A small patch of helix and loop poses a mixed chemical problem: a binder must cover leucine and alanine side chains while satisfying the charges, amides and backbone groups around them. Here the patch belongs to the regulatory protein zeste from aphids (Aphidinae), possibly a single domain of it, and the binder is a nanobody.

Target sequence: MSEKVIKGNPVFQADELNLLDSLLYKYRNILENKHKGAVQVAQKTKYWSIVTNEFNAASLNITRTIANLRKCWENRKNAKKAELCAEKRSRKKLAVGQKKQHVPI

Starting nanobody: QVQLQESGGGLVQAGGSLRLSCAASGSGFRILSMGWYRQAPGKEREFVAGISSGGRIHYADSVKGRFTISRDNDTVYLQMNSLKPEDTAVYYCAAAVLDLLSGGTIRRYWGQGTQVTVSS

A model of the two together, with the target as the first chain:
Amino acid sequence: MSEKVIKGNPVFQADELNLLDSLLYKYRNILENKHKGAVQVAQKTKYWSIVTNEFNAASLNITRTIANLRKCWENRKNAKKAELCAEKRSRKKLAVGQKKQHVPI
Amino acid sequence: QVQLQESGGGLVQAGGSLRLSCAASGSGFRILSMGWYRQAPGKEREFVAGISSGGRIHYADSVKGRFTISRDNDTVYLQMNSLKPEDTAVYYCAAAVLDLLSGGTIRRYWGQGTQVTVSS
């Protein structure tokens, strides 16, 4: 799994990531629909265009493509999933009961 | 709806300065980002300077060091120093606007433009 941004695409800044998160939340009912029919796929494609148009309207000096934004979102989802999996494994290891030694400050 | 009104354009000698202002007015919106573009006769509109929603500032290479953008709420300013004849253009205010009445749709709005003429 690569955490790096696509070659030739500037690294996403925090305000860009916040904007993208807000747009994806707004359209979540379409974009996160688990149904895989041809109609749902076509709607997701349409709404990615809408997200991209709104993203670029807000961004004054740089234009991102649909592919850039989708990849950014997929990378962030994968990073969050991997983070949660690593946390689960760490908790299983700590269930041996030996990691309370740094309790009081 | 949103209206953007530019002011501060005019005629100035090369090496001189001008300060442009653009005020957003209306109701039911929130301004996310603001900036300036310009268009010379026979050319495409080009980016000059902008302030993103996170406060990040960007300049076109051709104006770096000479122009300064700033923002106070729903008003954006462009201080233009060391003006050159090639800066002659119509300057347009642009804003990215979150329309609160349409469920949060984001659109770019444009002002009517203000003429800047730099004579040699």

Residues are numbered sequentially along each chain, without an antibody numbering scheme. All structures and binding outcomes here are computed, not measured.

The site comprises the target's helical Asp15, Glu16, Leu19, Leu23, Lys26, Glu54, Asn56, Ala57 and Ala58, and its loop residues Gln13, Ser59, Leu60 and Asn61. Each trial makes swaps in the current lead, initially the starting nanobody, and is compared with it.

## Trial 1

If the binder undergoes G50F/A96I, its complex with the target is predicted to form far less readily. In the lead, Gly50 in CDR2 grazes the target's Leu60, and Ala96 in CDR3 rests against the target's Ala58. The variant has no reliable modelled placement, perhaps because one or both larger side chains lack room.

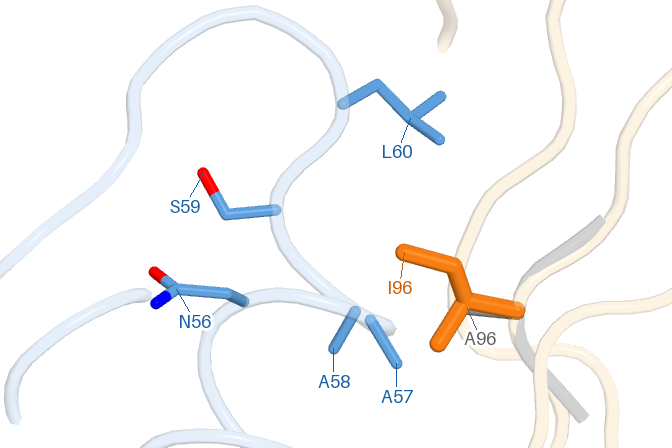
A96I overlaid on the earlier pose near target Ala57, Ala58 and Leu60, with the old side chain gray, the new one orange and target residues blue. In every panel, a dashed line is a polar contact in that particular model; the discussion ignores those that don't recur across predictions.

## Trial 2

The G54Y/I106R variant's predicted affinity sinks far below the current lead's. The binder's Gly54 in CDR2 has no consistent partner, while its Ile106 in CDR3 lies against the target's Glu54 and hydrogen-bonds to it through the backbone. Arginine might seem a good match for glutamate, but no dependable complex emerges, and either swap could be responsible.

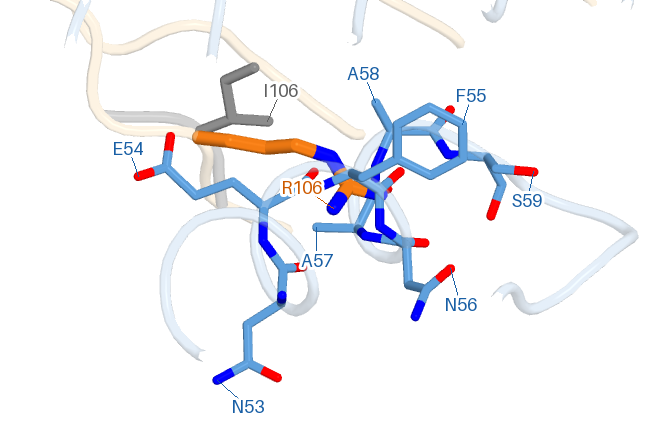
I106R overlaid on the earlier pose beside target Glu54, Ala57 and Ala58.

## Trial 3

The S33T/V97I variant is predicted to be better able to bind the target, and becomes the current lead. The binder's Ser33 in CDR1 touches the target's Leu60 and hydrogen-bonds to its Ala58 backbone. Threonine, with an extra methyl, nestles against both residues, though that bond is not seen here. Position 97 in CDR3 makes no lasting target contact before or after.

The binder's Arg56 also gains contact with target Leu60, while framework Tyr37 loses its hydrogen bond to that residue's backbone. Closer nonpolar contact may explain the gain, but neither swap is tested alone.

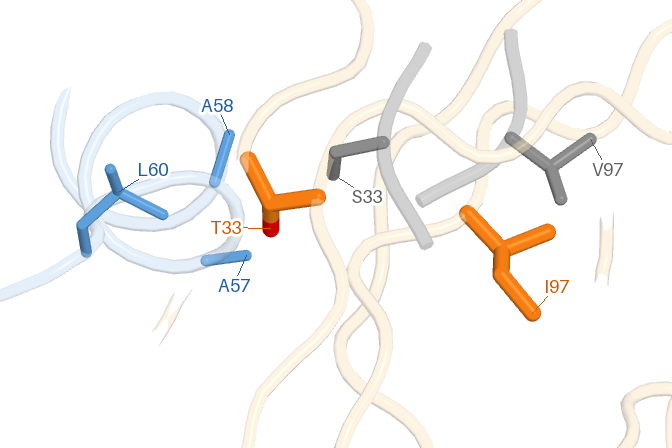
S33T/V97I with target Ala57, Ala58 and Leu60.

## Trial 4

According to the structural model, A96V/R108Y sharply decreases binding, leaving no trustworthy pose. The lead's Arg108 in CDR3 lies along the target's Ala57 and hydrogen-bonds to the backbone of target Asn56, Ala57 and Ser59. Arginine suits such a cluster of carbonyls at a helix end, and tyrosine cannot offer the same spread of donors. Val96 also adds bulk facing target Ala58.

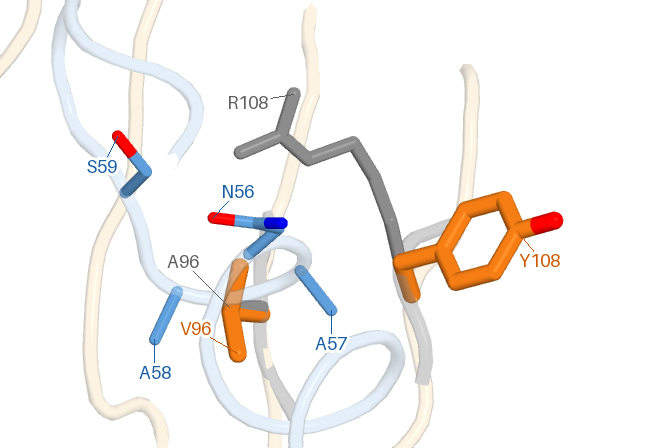
A96V/R108Y overlaid on the earlier pose near target Asn56 through Ser59.

## Trial 5

S52I/H58Y, both in CDR2, is probably indistinguishable from the current lead in modelled affinity. The binder's Ile52 presses against the target's Asp15 and Leu60, which serine only brushes. Its Tyr58 meets target Leu60 but gives up histidine's contact and hydrogen bond with target Asn61.

The binder's Tyr37 recovers its hydrogen bond, while its Thr33 loses nonpolar contact with target Ala58 and Leu60, and its Arg56 leaves target Gln13. Gains and losses appear to cancel, and the swaps are not kept.

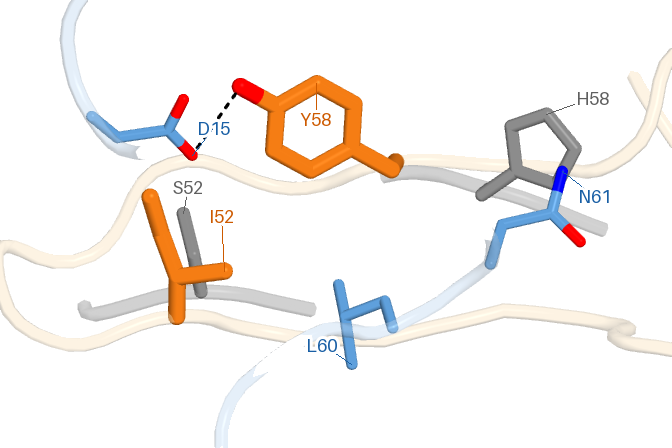
S52I/H58Y with target Asp15, Leu60 and Asn61.

## Trial 6

Per the model, A96W/G103Q probably lowers affinity a great deal. Both swaps enlarge CDR3 residues: Ala96 sits against the target's Ala58, and Gly103 skims the target's Lys26. No convincing complex forms. Crowding by tryptophan would fit the earlier results at position 96, although the glutamine may contribute.

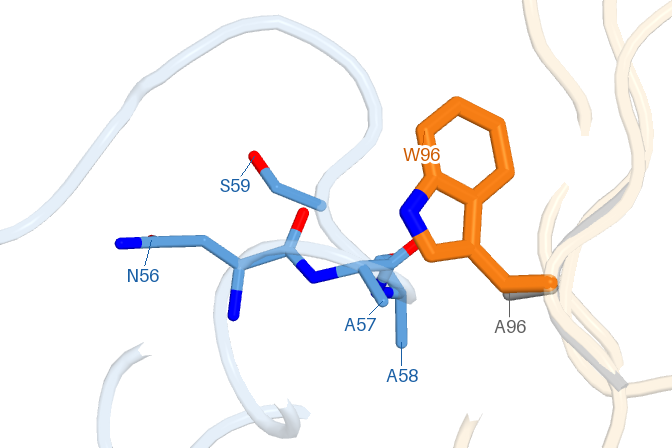
A96W overlaid on the earlier pose near target Asn56 through Ser59.

## Trial 7

With H58N/A96V, the complex is expected to form far less readily, and the model cannot settle on an arrangement. Asparagine is shorter than the binder's His58 but could in principle still hydrogen-bond to the target's Asn61. Valine at binder position 96, shared with trial 4, is the likelier culprit.

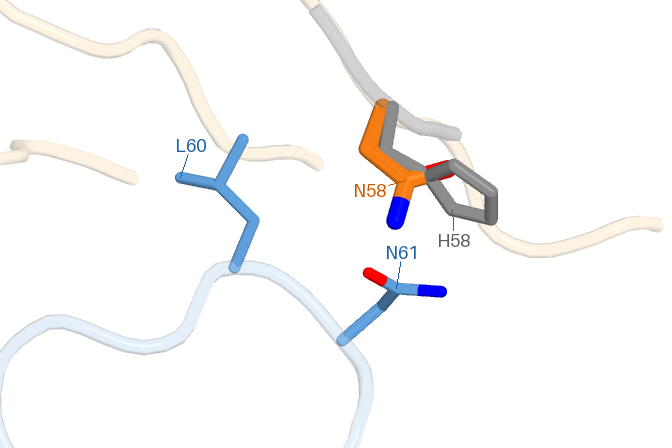
H58N overlaid on the earlier pose beside target Leu60 and Asn61.

## Trial 8

Predicted affinity for T33L/R56P falls well below the current lead's, with no credible placement. The binder's Arg56 in CDR2 forms a salt bridge with the target's Asp15 and lies against its Gln13 and Leu60. Proline removes the charge and constrains the loop. Leucine may also be too large where the binder's Thr33 meets target Ala58 and Leu60.

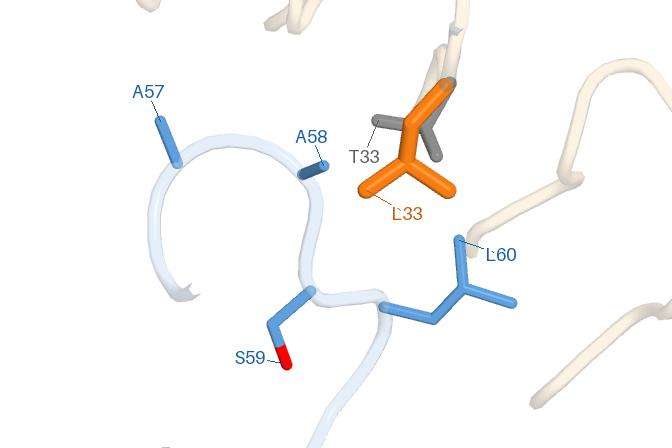
T33L overlaid on the earlier pose near target Ala58 and Leu60.

## Trial 9

S52T/R107K is expected to leave the binder better able to bind, and is carried forward. Where the binder's Ser52 only brushes the target's Asp15 and Leu60, threonine settles against Leu60 while keeping a hydroxyl. Position 107 in CDR3 stays positive and only grazes target Ala57 either way.

The binder's Tyr37 regains its bond to the target's Leu60 backbone, and its Arg56 loses contact with that leucine. The contacts point toward Thr52 as the useful swap, without isolating it.

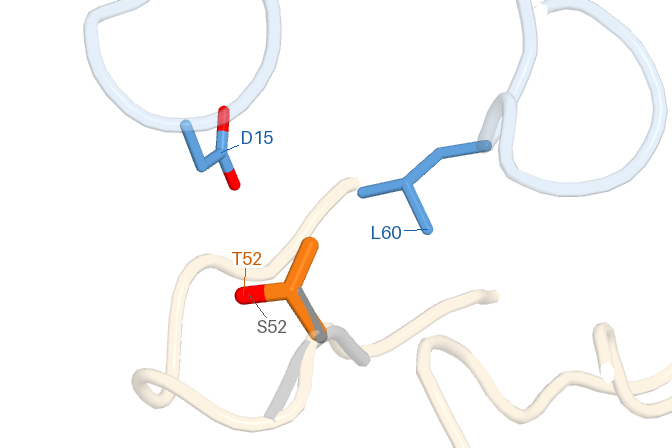
S52T with target Asp15 and Leu60.

## Trial 10

In the structural model, H58D/A96G increases binding, and the variant takes over as the current lead. The binder's Asp58 gives up histidine's hydrogen bond to the target's Asn61 and only skims Leu60 and Asn61. Its Gly96 has just a glancing contact with target Ala57 and Ala58.

Both positions therefore touch less, while the binder's Leu32 in CDR1 newly reaches target Ala58. Smaller residues may let the surfaces seat better, but the contacts do not fully explain the gain.

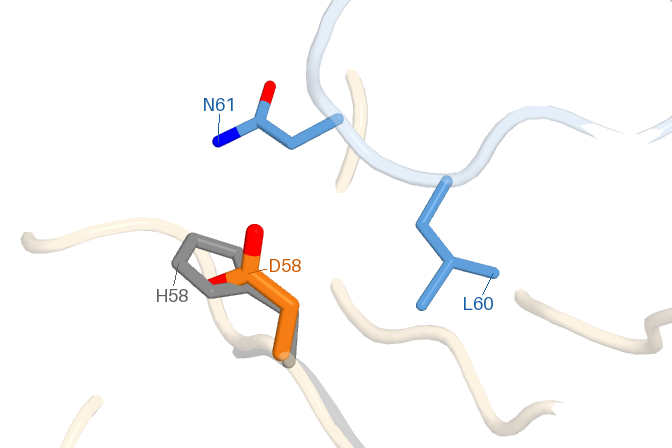
H58D with target Leu60 and Asn61.

## Trial 11

T33W/R56H is probably far looser than the current lead, as no reliable complex is predicted. In this lead, the binder's Thr33 hydrogen-bonds to the target's Ala58 backbone and fits against Ala58 and Leu60, a space tryptophan may overfill. Histidine, shorter and mostly neutral, is a poor substitute for the binder's Arg56 in the salt bridge to target Asp15.

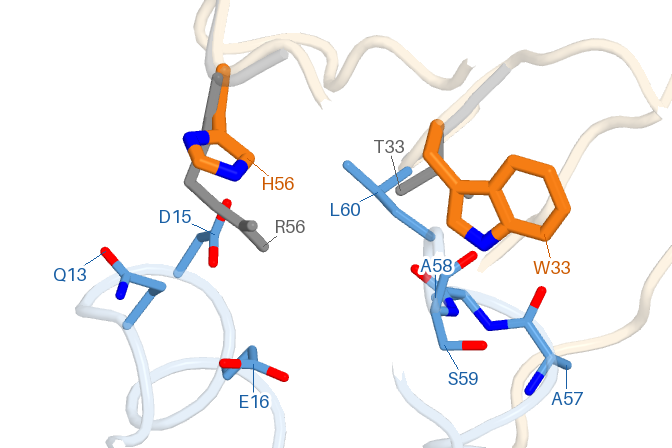
T33W/R56H overlaid on the earlier pose near target Gln13, Asp15, Ala58 and Leu60.

## Trial 12

The model suggests that G50K/Y59L, both in CDR2, lowers affinity. Unlike glycine, the binder's Lys50 hydrogen-bonds to the target's Ser59 backbone and lies against Leu60 and Asn61. Its Leu59 loses tyrosine's faint contact with target Asn61.

The nanobody also moves. Its Ile106 gains target Ala58 and its Arg108 gains target Leu60, but its Thr33 loses nonpolar contact with Ala58, and its Phe47 and Thr52 leave Leu60. The new contacts seem to come at the cost of a better fit.

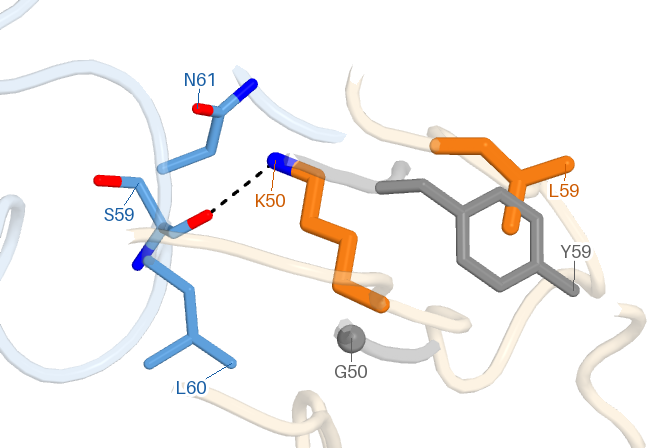
G50K/Y59L with target Ser59, Leu60 and Asn61.

## Trial 13

If the binder takes L32Y/I106A, the complex is predicted to form much less readily. Its Tyr32 keeps leucine's contact with the target's Ala58, reaches Asp15 and Leu19, and hydrogen-bonds to Asp15. Its Ala106 retains both the contact and the backbone bond with target Glu54.

The binder sits differently, however. Its Tyr37 and Thr105 gain hydrogen bonds to target Glu3 and Lys26 respectively, and its Thr52 leans on target Asp15. Meanwhile its Thr33 loses nonpolar contact with target Ala58, its Phe47 leaves target Leu60, and its Gly104 loses a backbone bond to target Lys26. As in trial 12, displacement may outweigh the additions.

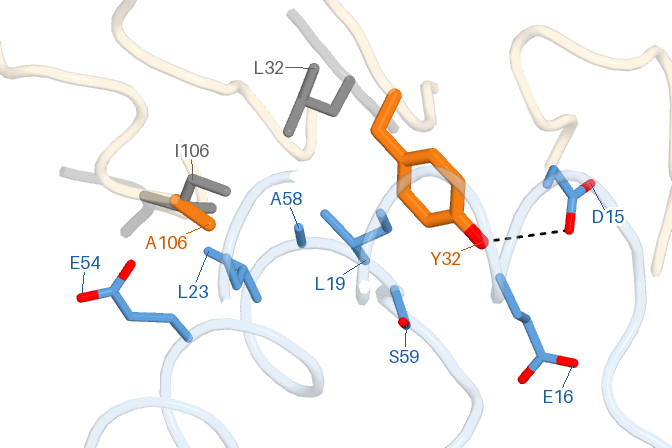
L32Y/I106A with target Asp15, Leu19, Glu54 and Ala58.

## Trial 14

The I106K/K107F variant's computed affinity drops far below the current lead's, with no dependable pose. Lysine replaces the binder's branched, nonpolar Ile106 beside the target's Glu54, and phenylalanine replaces a lysine that only skims target Ala57. As in trial 2, a positive charge near this glutamate brings no evident benefit, though the partner swap clouds the cause.

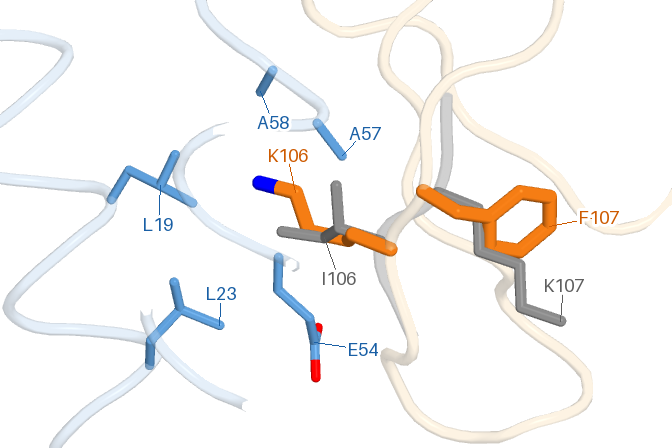
I106K/K107F overlaid on the earlier pose near target Leu23, Glu54 and Ala57.

## Trial 15

R56A/R108S is predicted to leave the binder far less able to bind, and its placement is unresolved. Alanine cannot form the salt bridge from binder position 56 to target Asp15. Serine is probably too short to reach the target backbone at Asn56, Ala57 and Ser59. Either loss might suffice.

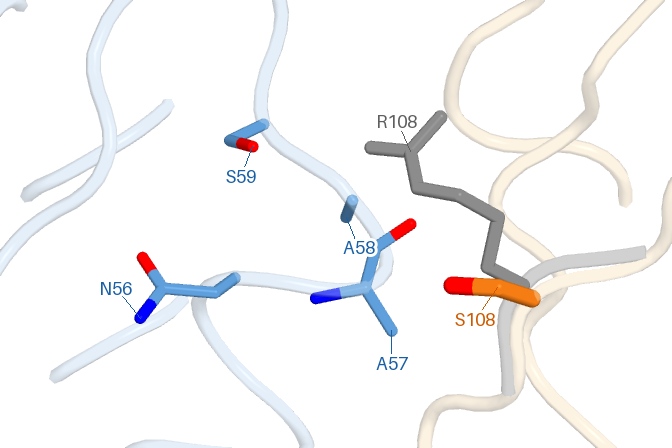
R108S overlaid on the earlier pose near target Asn56 through Ser59.

## Trial 16

According to the model, G96Y/R108K greatly decreases binding and yields no convincing complex. Tyrosine brings a large ring to binder position 96, facing the target's Ala57 and Ala58. Lysine preserves the charge of the binder's Arg108 but lacks its broad guanidinium group for bonding to the target backbone. The two effects cannot be separated.

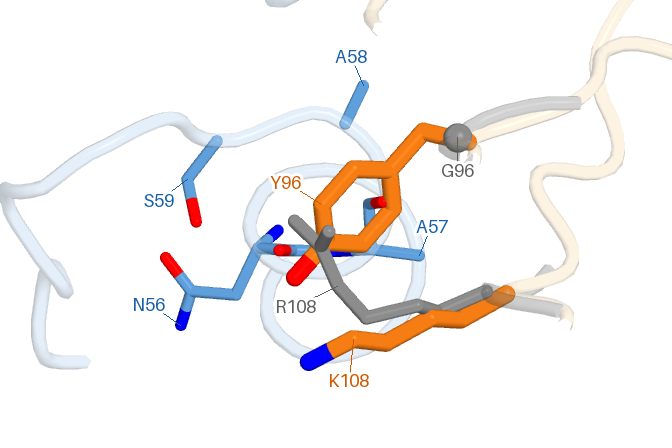
G96Y/R108K overlaid on the earlier pose near target Asn56 through Ser59.

## Trial 17

R30I/T33S, both in CDR1, probably matches the current lead in predicted affinity and is not adopted. Binder position 30 has no regular target partner as either residue. The binder's Ser33 keeps the hydrogen bond to the target's Ala58 backbone but loses threonine's nonpolar contacts with Ala58 and Leu60, so the methyl appears dispensable in this setting.

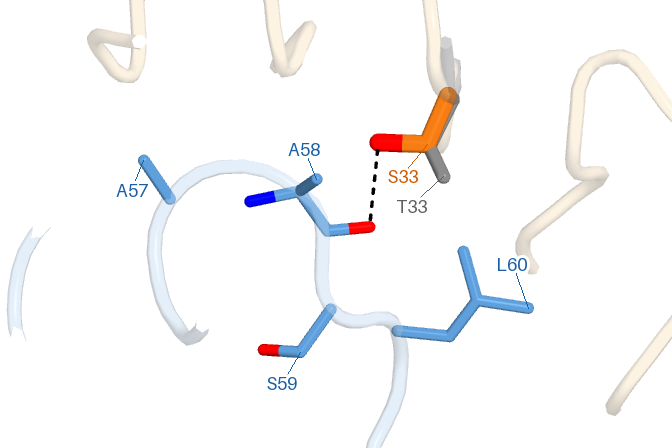
T33S with target Ala58, Ser59 and Leu60.

## What the target favors

The best design comes from trial 10 and carries S33T/S52T/H58D/A96G/V97I/R107K. It is predicted to bind far better than the starting nanobody, with a confidently modelled interface.

Final sequence: QVQLQESGGGLVQAGGSLRLSCAASGSGFRILTMGWYRQAPGKEREFVAGITSGGRIDYADSVKGRFTISRDNDTVYLQMNSLKPEDTAVYYCAAGILDLLSGGTIKRYWGQGTQVTVSS

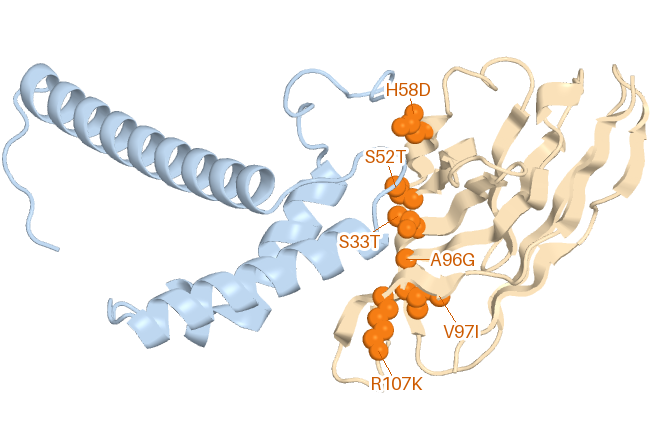
The final complex, with the target pale blue, the binder pale orange and side chains that differ from the start as orange spheres.

The predictions favor a close fit around the target's Ala58 and Leu60. The binder's Leu32 and Thr33 cover Ala58, and its Thr33, Phe47 and Thr52 surround Leu60. Small hydroxyl residues suit binder positions 33 and 52: Thr33 bonds to the target's Ala58 backbone and, in the final model, Thr52 bonds to target Asp15. Framework Tyr37 adds a bond to the target's Leu60 backbone.

They also favor keeping the binder's Arg56 for the salt bridge to target Asp15, and its Arg108 for the target backbone at Asn56, Ala57 and Ser59. In CDR3, the backbones of Gly104 and Ile106 engage target Lys26 and Glu54 respectively, and isoleucine fares best of the residues tried at 106. The bond from binder position 58 to target Asn61 appears expendable.

The predictions disfavor anything larger than alanine at binder position 96, bulk at 33 or 50, replacement of either key arginine, and new contacts that move the binder off its seat. Because every trial pairs two swaps, these preferences are inferences from recurring patterns.